# Tuning a nanobody against a NIPSNAP protein

The target is a NIPSNAP domain-containing protein from Alphaproteobacteria. Its binding site is a helical surface that mixes hydrophobic side chains with polar and charged ones.

Target sequence: MIIDHRTYTVRHGHMKQYLEQFERVALPIQLRHLGKFIGSFVSDIGPQNQVVHIWAYDDITDRETRRANMAADPEWQAFLTLNAGSFVAQENKILKPTTFTKL

Starting nanobody: EVQLLESGGGEVQPGGSLRLSCAASGFTLSLYIISWYRQAPGKQREWVSIIDGDTVRRYAESVKGRFTISRDNAKNTLYLQMSSLRAEDTAVYYCARLGLDYSRQPIVAKRYWGQGTLVTVKP

Predicted structure:
């Protein structure tokens, strides 16, 4: 099992609109294609305007396959156009769960 | 309650035209990605066309140049203008919206379907 920890910096003043659009449009598409949805979290204290989306996969091959299938989906391609310009930065980390983590 | 109601199906000659409508209620249609699907007898349901926002319209290769998707926001209604119809276009046509099923643990995606409208292109 691997964890894809994705951090996006949303354009200032646009977080509420982004989160509503993500829940309404993006998340349903992602749930059809990606691995296990762990959660989404917004920065309250610390670096501002950040959202973290966390997904679990069996391995790197599983992640790559599922993300390629999503990239080919016309619904996801439409969302990318809708979401264009929402992010000013992004980063991700691929993590391994600890032996005491239950997911 | 989310509801989608298709209409405008019927019989048409090859090369003919039809306009399908999908009336939406319980949600604002322009806020969602809305799709047309079709299902021919004995076949799996297949994607036909998609509309999102003001600018994004996409089509399956088999219908490009013949079908046009559009939306009337004041009527909360989606349209599919079909032209140059062929026998292989005979199917039940559905409009669909994707969303979340919050009643499930964990949450899952749910596709909302209309009841469909039959299009028959005569041989």
């Amino acid at each position: 099992m691997i964890i894809d920890h994705r951090t996006y910096t949303v354009r200032h003043g646009h977080m509420k609109q982004y989160l509503e659009q993500f829940e309404r449009v993006a998340l349903p598409i992602q749930l059809r294609h990606l691995g296990k949805f762990i959660g989404s979290f917004v920065s309250d204290i610390g670096p501002q305007n950040q959202v973290v989306h966390i997904w679990a996969y069996d391995d790197i091959t599983d992640r790559e396959t599922r993300r390629a299938n999503m990239a080919a989906d016309p619904e996801w391609q439409a969302f990318l156009t809708l979401n264009a310009g929402s992010f000013v930065a992004q980063e991700n980390k691929i993590l391994k769960p600890t032996t005491f983590t239950k997911l | 309650e989310v509801q989608l109601l298709e209409s405008g199906g019927g019989e048409v000659q090859p090369g003919g035209s039809l306009r399908l409508s999908c009336a939406a209620s319980g949600f604002t249609l322009s806020l969602y990605i809305i799709s047309w699907y079709r299902q021919a007898p004995g076949k799996q349901r297949e994607w036909v066309s998609i509309i999102d926002g003001d600018t994004v319209r996409r089509y399956a290769e088999s219908v490009k140049g013949r079908f046009t998707i559009s939306r009337d926001n004041a009527k909360n209604t989606l349209y599919l203008q079909m032209s140059s119809l062929r026998a292989e276009d005979t199917a039940v046509y559905y409009c669909a919206r994707l969303g979340l099923d919050y009643s499930r643990q964990p949450i899952v995606a749910k596709r909302y379907w209309g009841q469909g409208t039959l299009v028959t292109v005569k041989p």

Numbering is sequential along each chain and follows no antibody scheme. All structures and outcomes here are computed predictions, not measurements.

The nanobody starts with all three binding loops on the target. CDR1 meets target Arg24 and sets its own Ile33 against target Val25, Glu75, Ala78 and Phe79. CDR2 lies along the target helix from Pro74 to Leu82, while CDR3 mainly covers the stretch from Glu23 to Arg32.

## Mutant 1

What happens with Arg58 to Tyr in CDR2, plus Arg104 to Lys and Gln105 to Glu in CDR3?

Result: The mutant ranks better and becomes the best design so far. Arg58 hydrogen-bonds to target Gln77, whereas Tyr58 rests on target Ala78 and hydrogen-bonds to Thr81. Binder positions 104 and 105 make no lasting contact, so the ring is the likeliest contributor, though its effect is not isolated.

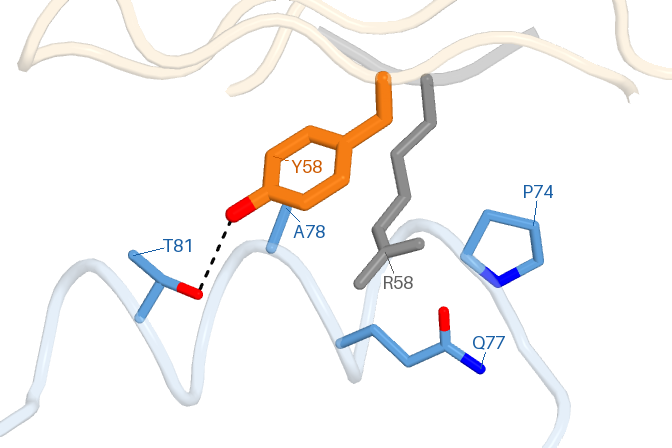
Arg58 to Tyr near target Gln77, Ala78 and Thr81, with the old side chain gray, the new one orange and target residues blue. These views use one predicted model apiece and draw its polar contacts as dashes; the text counts only contacts that most of the models share.

## Mutant 2

How does Tyr58 to Leu fare alongside two CDR3 swaps, Ala109 to Gly and Arg111 to Tyr?

Result: Predicted affinity is far lower, and the swaps are dropped. Leu58 still meets target Ala78 but cannot hydrogen-bond to Thr81, and Gly109 lacks the methyl group that lies against target Pro28 and Arg32. New hydrogen bonds from Tyr111 to target Arg32 and Glu75 apparently do not compensate.

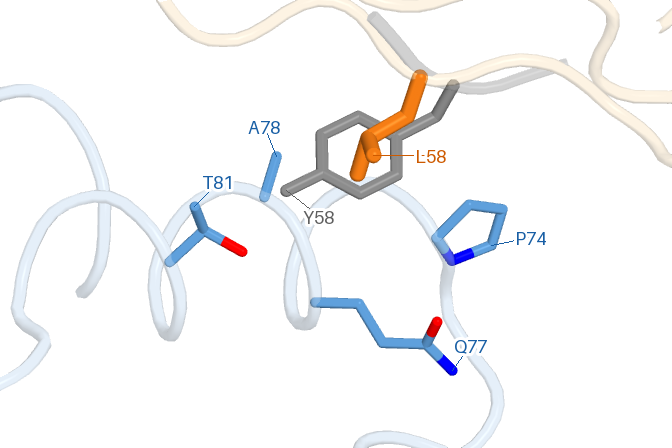
Tyr58 to Leu beside target Gln77, Ala78 and Thr81.

## Mutant 3

What does Ile34 to Met do in CDR1?

Result: This swap is predicted to be harmful and is not kept. Neither side chain holds a target contact. Neighboring Ile33 loses target Ala78 while binder Val56 gains target Leu82, so the effect may be indirect.

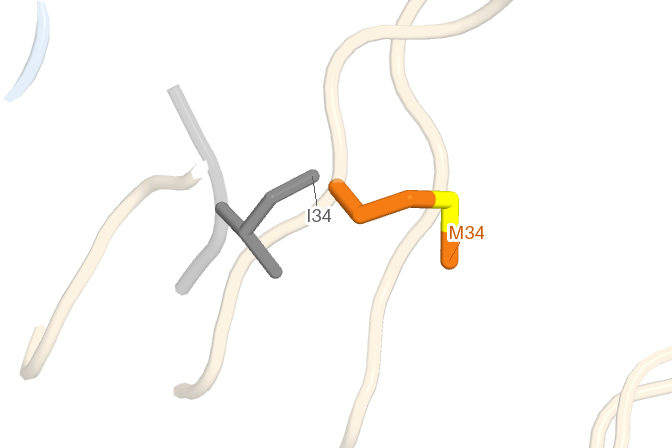
Ile34 to Met, with no target residue close enough to draw.

## Mutant 4

What if CDR2 takes Val56 to Ile together with Tyr58 to Arg?

Result: The pair is predicted to be harmless, with no gain, so the best design so far stays. The larger Ile56 reaches target Ala78 and Leu82 as well as Thr81. Arg58 trades target Ala78 for Gln77 and keeps a hydrogen bond to Thr81. Gains and losses may cancel.

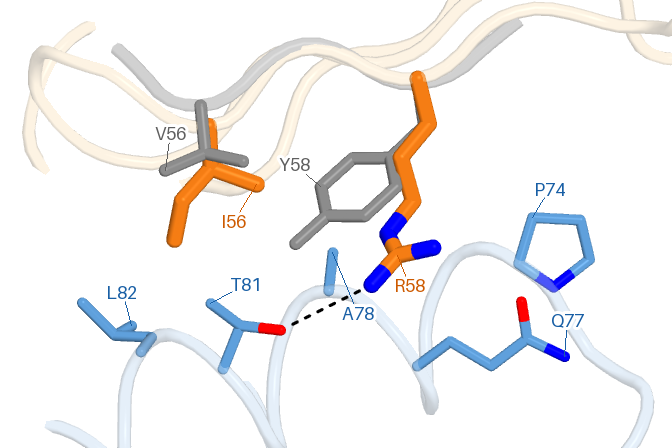
Val56 to Ile and Tyr58 to Arg near target Gln77, Ala78, Thr81 and Leu82.

## Mutant 5

What comes of Leu31 to Met and Ser35 to Asn in CDR1, with Ile107 to Arg in CDR3?

Result: It ranks worse and is set aside. Met31 still lies against target Arg24, and Asn35 adds a hydrogen bond to target Glu75. Arg107, however, nearly loses the contact that isoleucine makes with the target's Leu31. Giving up that hydrophobic pairing is one possible cause.

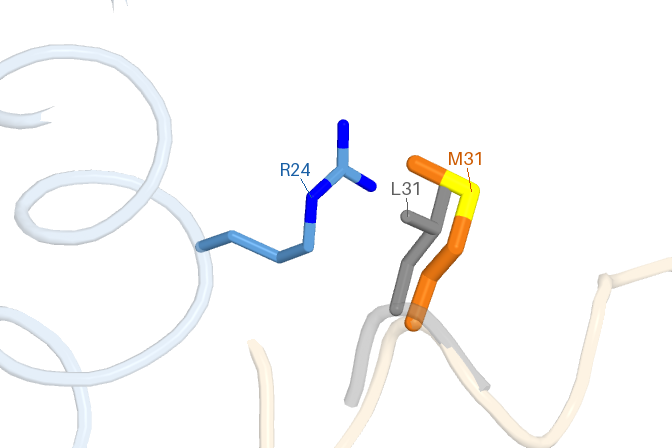
Binder Leu31 to Met beside target Arg24.

## Mutant 6

How does the design respond to Ile50 to Val in CDR2 and Arg111 to Trp in CDR3?

Result: Predicted affinity is higher, and both swaps carry forward. Arg111 forms a salt bridge with target Glu75 but also sits near the positive target Arg32. Trp111 lays a neutral ring against that arginine, plausibly relieving repulsion. The shorter Val50 only grazes target Pro74 and Glu75, and binder Ser35 gains a hydrogen bond to that glutamate. Either swap could contribute.

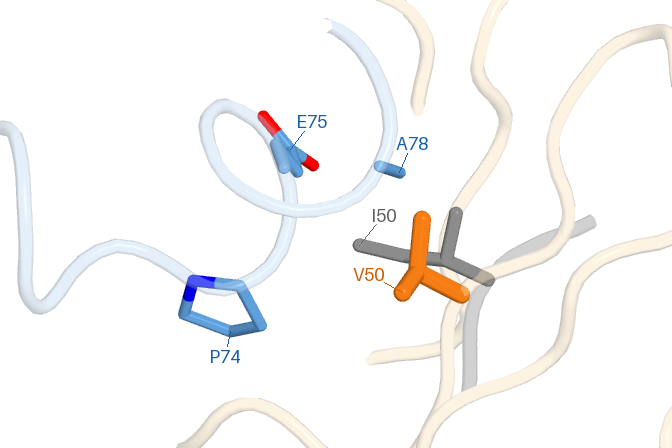
Ile50 to Val near target Pro74, Glu75 and Ala78.

## Mutant 7

What about Tyr32 to Lys in CDR1 with Val56 to Tyr?

Result: The mutant ranks far worse and is discarded. In the best design so far, Tyr32 leans on target Arg24 and Val56 on target Thr81. The mutant cannot be placed reliably, so repulsion between lysine and arginine, or crowding by the new ring, remain guesses.

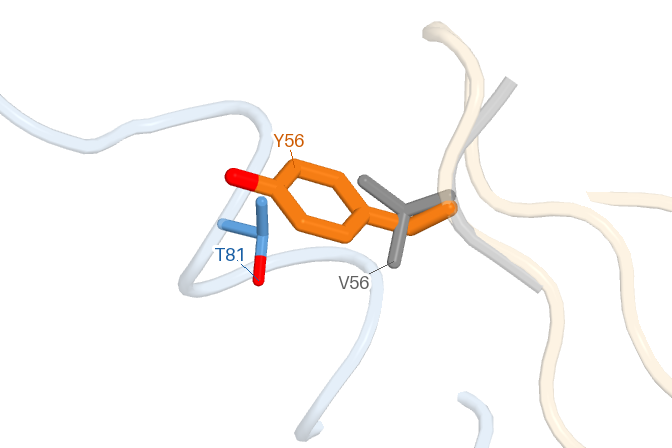
Val56 to Tyr near target Thr81, laid onto the earlier design's pose.

## Mutant 8

What does Val56 to Ser do by itself?

Result: It is predicted to be very harmful, so valine stays. Val56 contacts target Thr81, and with serine no dependable binding arrangement emerges. Since isoleucine is tolerated in mutant 4, this position seems to suit a medium-sized hydrophobic side chain.

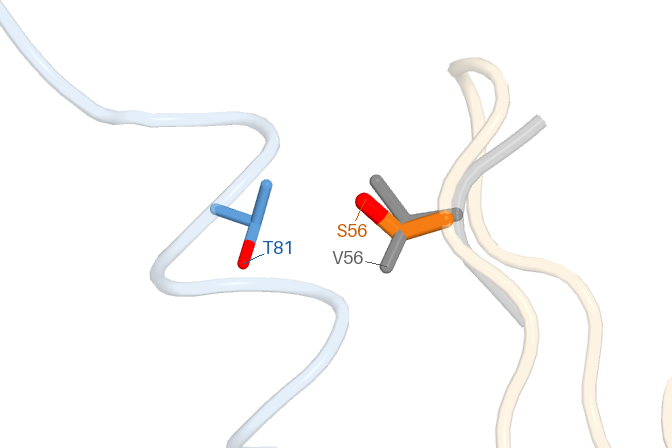
Val56 to Ser near target Thr81, laid onto the earlier design's pose.

## Mutant 9

Where do the binder swaps Leu31 to Trp, Tyr58 to Ala and Ile107 to Leu lead?

Result: Predicted affinity is much lower, and none is kept. The nanobody shifts, leaving all three new residues without stable contacts. Position 31 loses its packing and backbone hydrogen bond with target Arg24, and position 58 loses target Gln77 and Ala78. These losses probably outweigh that of Ile107, which by now only brushes the target's Leu31.

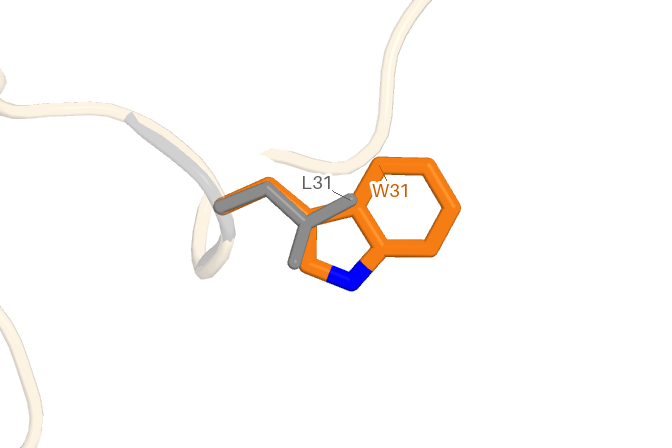
Binder Leu31 to Trp, with the old binder laid onto the new pose and no target residue close enough to draw.

## Mutant 10

How do Tyr32 to Arg, Ile33 to Thr and Tyr58 to Asn fare together?

Result: They rank far worse and are dropped. No convincing complex is modeled. Arg32 of the binder may repel target Arg24, Thr33 offers less hydrophobic surface to target Val25 and Phe79, and Asn58 has no ring to cover target Gln77 and Ala78. Their shares of the loss cannot be separated.

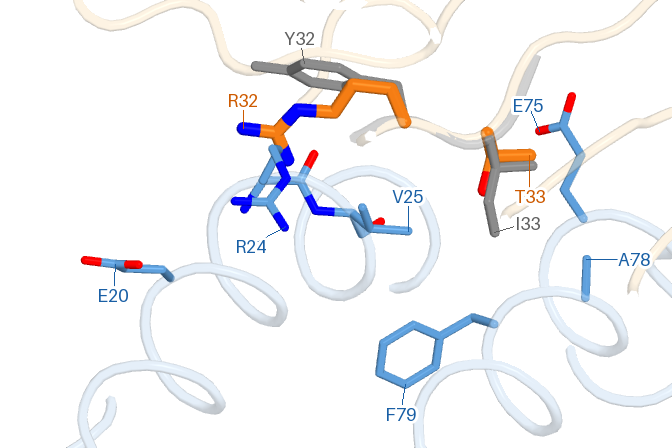
Ile33 to Thr and Tyr32 to Arg near target Arg24, Val25, Ala78 and Phe79, laid onto the earlier design's pose.

## Mutant 11

What is the effect of Asp52 to Ala in CDR2?

Result: The swap is predicted to be helpful and joins the best design so far. Both residues only skim target Ala78 and Leu82, so their contacts do not explain the gain. A charged carboxylate may be costly beside these nonpolar residues, where a methyl group sits comfortably.

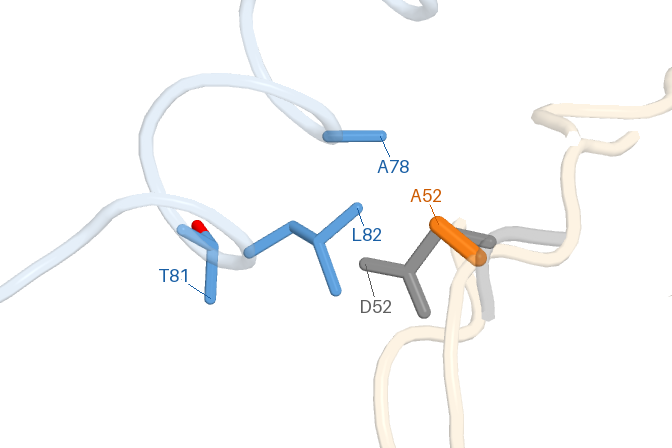
Asp52 to Ala near target Ala78, Thr81 and Leu82.

## Mutant 12

What happens when Tyr58 to Phe removes a hydroxyl group?

Result: Predicted affinity is about the same, and tyrosine stays. Phe58 gives up the hydrogen bond to target Thr81 but still covers Gln77 and Ala78. This suggests that the ring matters more than its hydroxyl.

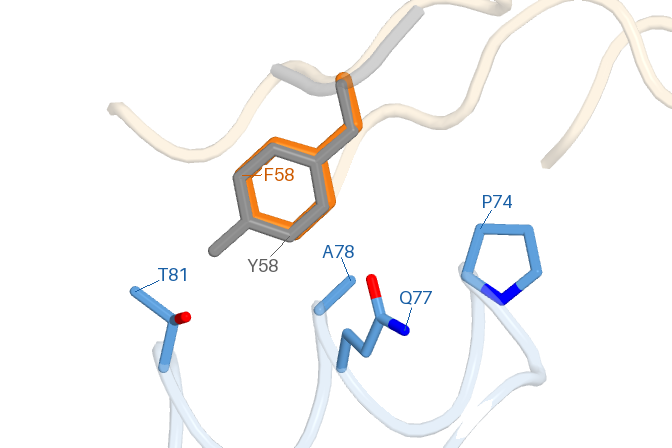
Tyr58 to Phe beside target Gln77, Ala78 and Thr81.

## Mutant 13

How does Tyr32 to Glu combine with Gly99 to Leu in CDR3?

Result: The combination ranks worse and is left behind. Glu32 replaces ring packing with a salt bridge to target Arg24, while Leu99, like glycine, hardly reaches target Pro28. Binder Leu31 stops packing against target Arg24, and Ile33 loses target Ala78 and Phe79. That lost packing may outweigh the salt bridge and new contacts from binder Arg97 and Tyr102.

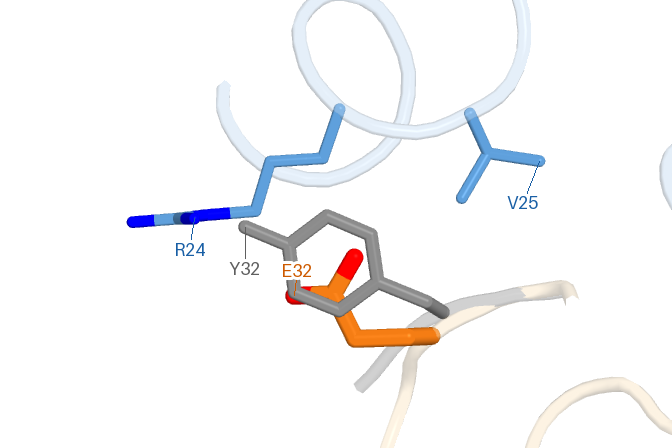
Tyr32 to Glu near target Arg24 and Val25.

## Mutant 14

What follows from Ile33 to Tyr and Ser35 to Asp, with Leu100 to Trp in CDR3?

Result: The set is predicted to be very harmful and is rejected. Its position on the target is uncertain. Asp35 would face a like charge where serine hydrogen-bonds to target Glu75. The larger rings may also fit poorly where Ile33 meets target Val25 and Phe79, and where Leu100 meets target Glu23, Leu27 and Pro28.

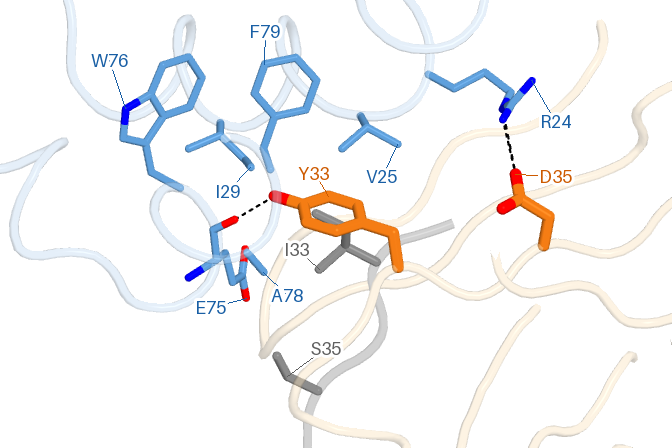
Ile33 to Tyr and Ser35 to Asp near target Val25, Glu75, Ala78 and Phe79, laid onto the earlier design's pose.

## Mutant 15

What does Gly99 to Glu do alone?

Result: Predicted affinity is far lower, so glycine remains. Either residue makes only glancing contact with target Pro28, which leaves the drop unexplained. Given that leucine here also appears in a worse mutant, the loop may need glycine's small size or backbone freedom.

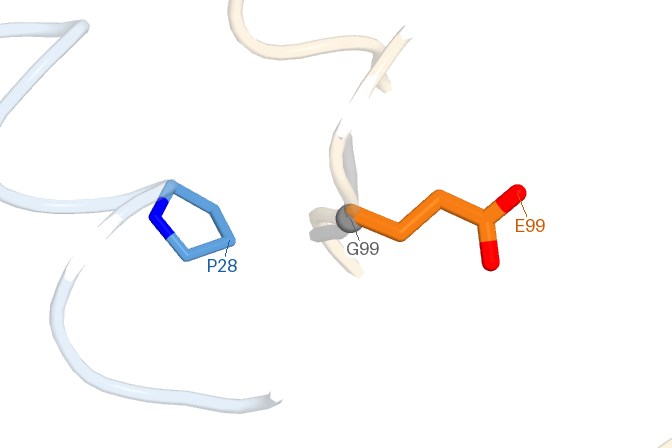
Gly99 to Glu beside target Pro28.

## Mutant 16

How does Trp111 to Tyr compare?

Result: It ranks about the same, and tryptophan is retained. Both rings lie against target Arg32, suggesting that either aromatic face suits the arginine's flat, positively charged end.

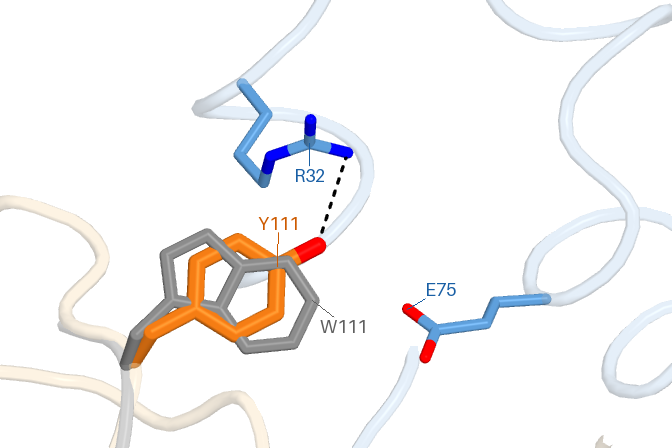
Trp111 to Tyr near target Arg32 and Glu75.

## Mutant 17

What if Lys104 to Arg restores the starting residue?

Result: The reversal is predicted to be harmless but no better, so lysine stays. Both are positive, and neither holds on to the target. The gain in mutant 1 therefore probably comes from its other swaps.

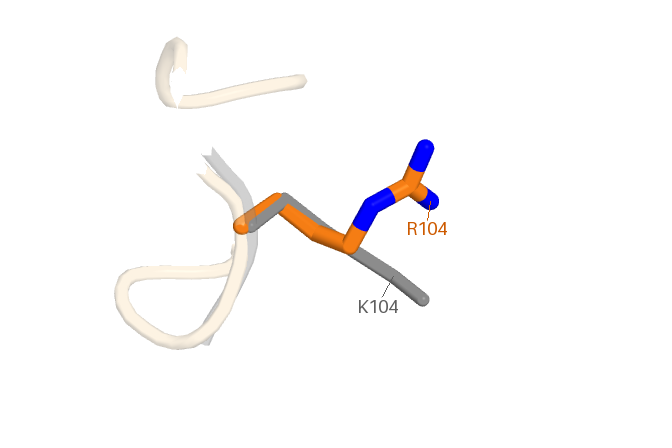
Lys104 to Arg, with no target residue close enough to draw.

## Mutant 18

What is the effect of Ser35 to Arg, Ala109 to His and Trp111 to Pro?

Result: This mutant ranks far worse and is not kept. With no trustworthy complex, the reasons are inferred. Arg35 and His109 add bulk where small residues meet target Glu75 and Pro28. Pro111 removes the aromatic partner of target Arg32 and constrains the backbone.

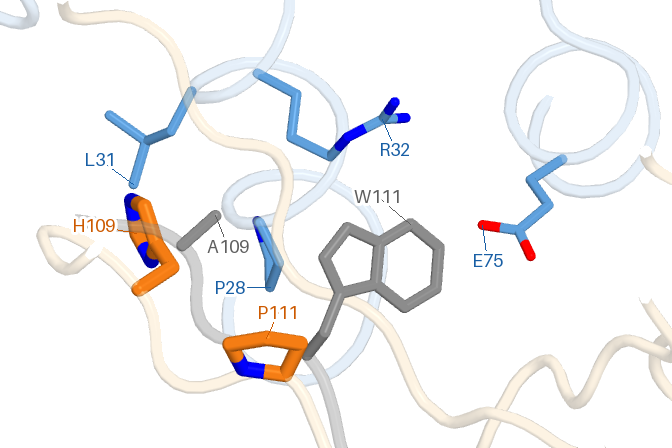
Ala109 to His and Trp111 to Pro near target Pro28, Leu31, Arg32 and Glu75, laid onto the earlier design's pose.

## What this target wants

The best design overall is mutant 11, which ranks far better than the start. It carries Ile50 to Val, Asp52 to Ala, Arg58 to Tyr, Arg104 to Lys, Gln105 to Glu and Arg111 to Trp.

Final nanobody: EVQLLESGGGEVQPGGSLRLSCAASGFTLSLYIISWYRQAPGKQREWVSVIAGDTVRYYAESVKGRFTISRDNAKNTLYLQMSSLRAEDTAVYYCARLGLDYSKEPIVAKWYWGQGTLVTVKP

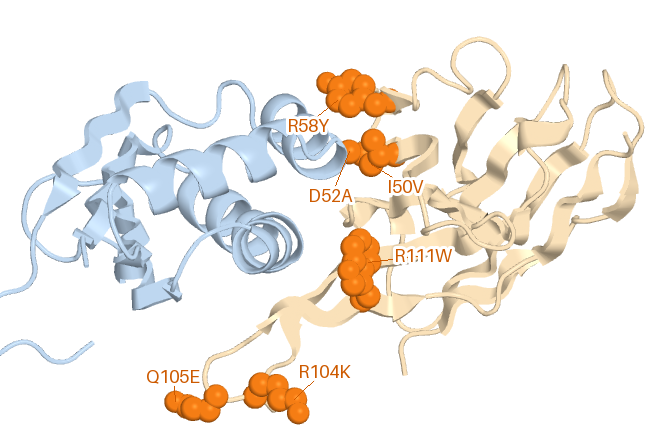
The final complex, with the target pale blue, the binder pale orange and side chains that differ from the start as orange spheres.

The predictions favor medium-sized hydrophobic side chains across the helices. Binder Ile33 covers target Val25, Ala78 and Phe79, binder Leu98 and Leu100 meet target Pro28, and binder Val50 and Val56 meet target Ala78. Binder Leu31 lies against target Arg24.

They also favor aromatic rings: binder Tyr32 on target Arg24, framework Trp47 on target Pro74, Tyr or Phe at 58 on target Gln77 and Ala78, and Trp or Tyr at 111 on target Arg32. Neutral hydroxyls serve the target's acids, with binder Ser35 and Tyr37 bonding to target Glu75 and binder Tyr102 to target Glu23. Several of these positions are never varied alone, so their importance rests largely on modeled contacts.

The clearest predicted liabilities in the binder are Asp at 52, Ser at 56, Glu at 99 and Met at 34. Combined swaps also argue, less firmly, against placing like charges near target Arg24, Arg32 or Glu75, and against trading hydrophobic packing for extra polar bonds.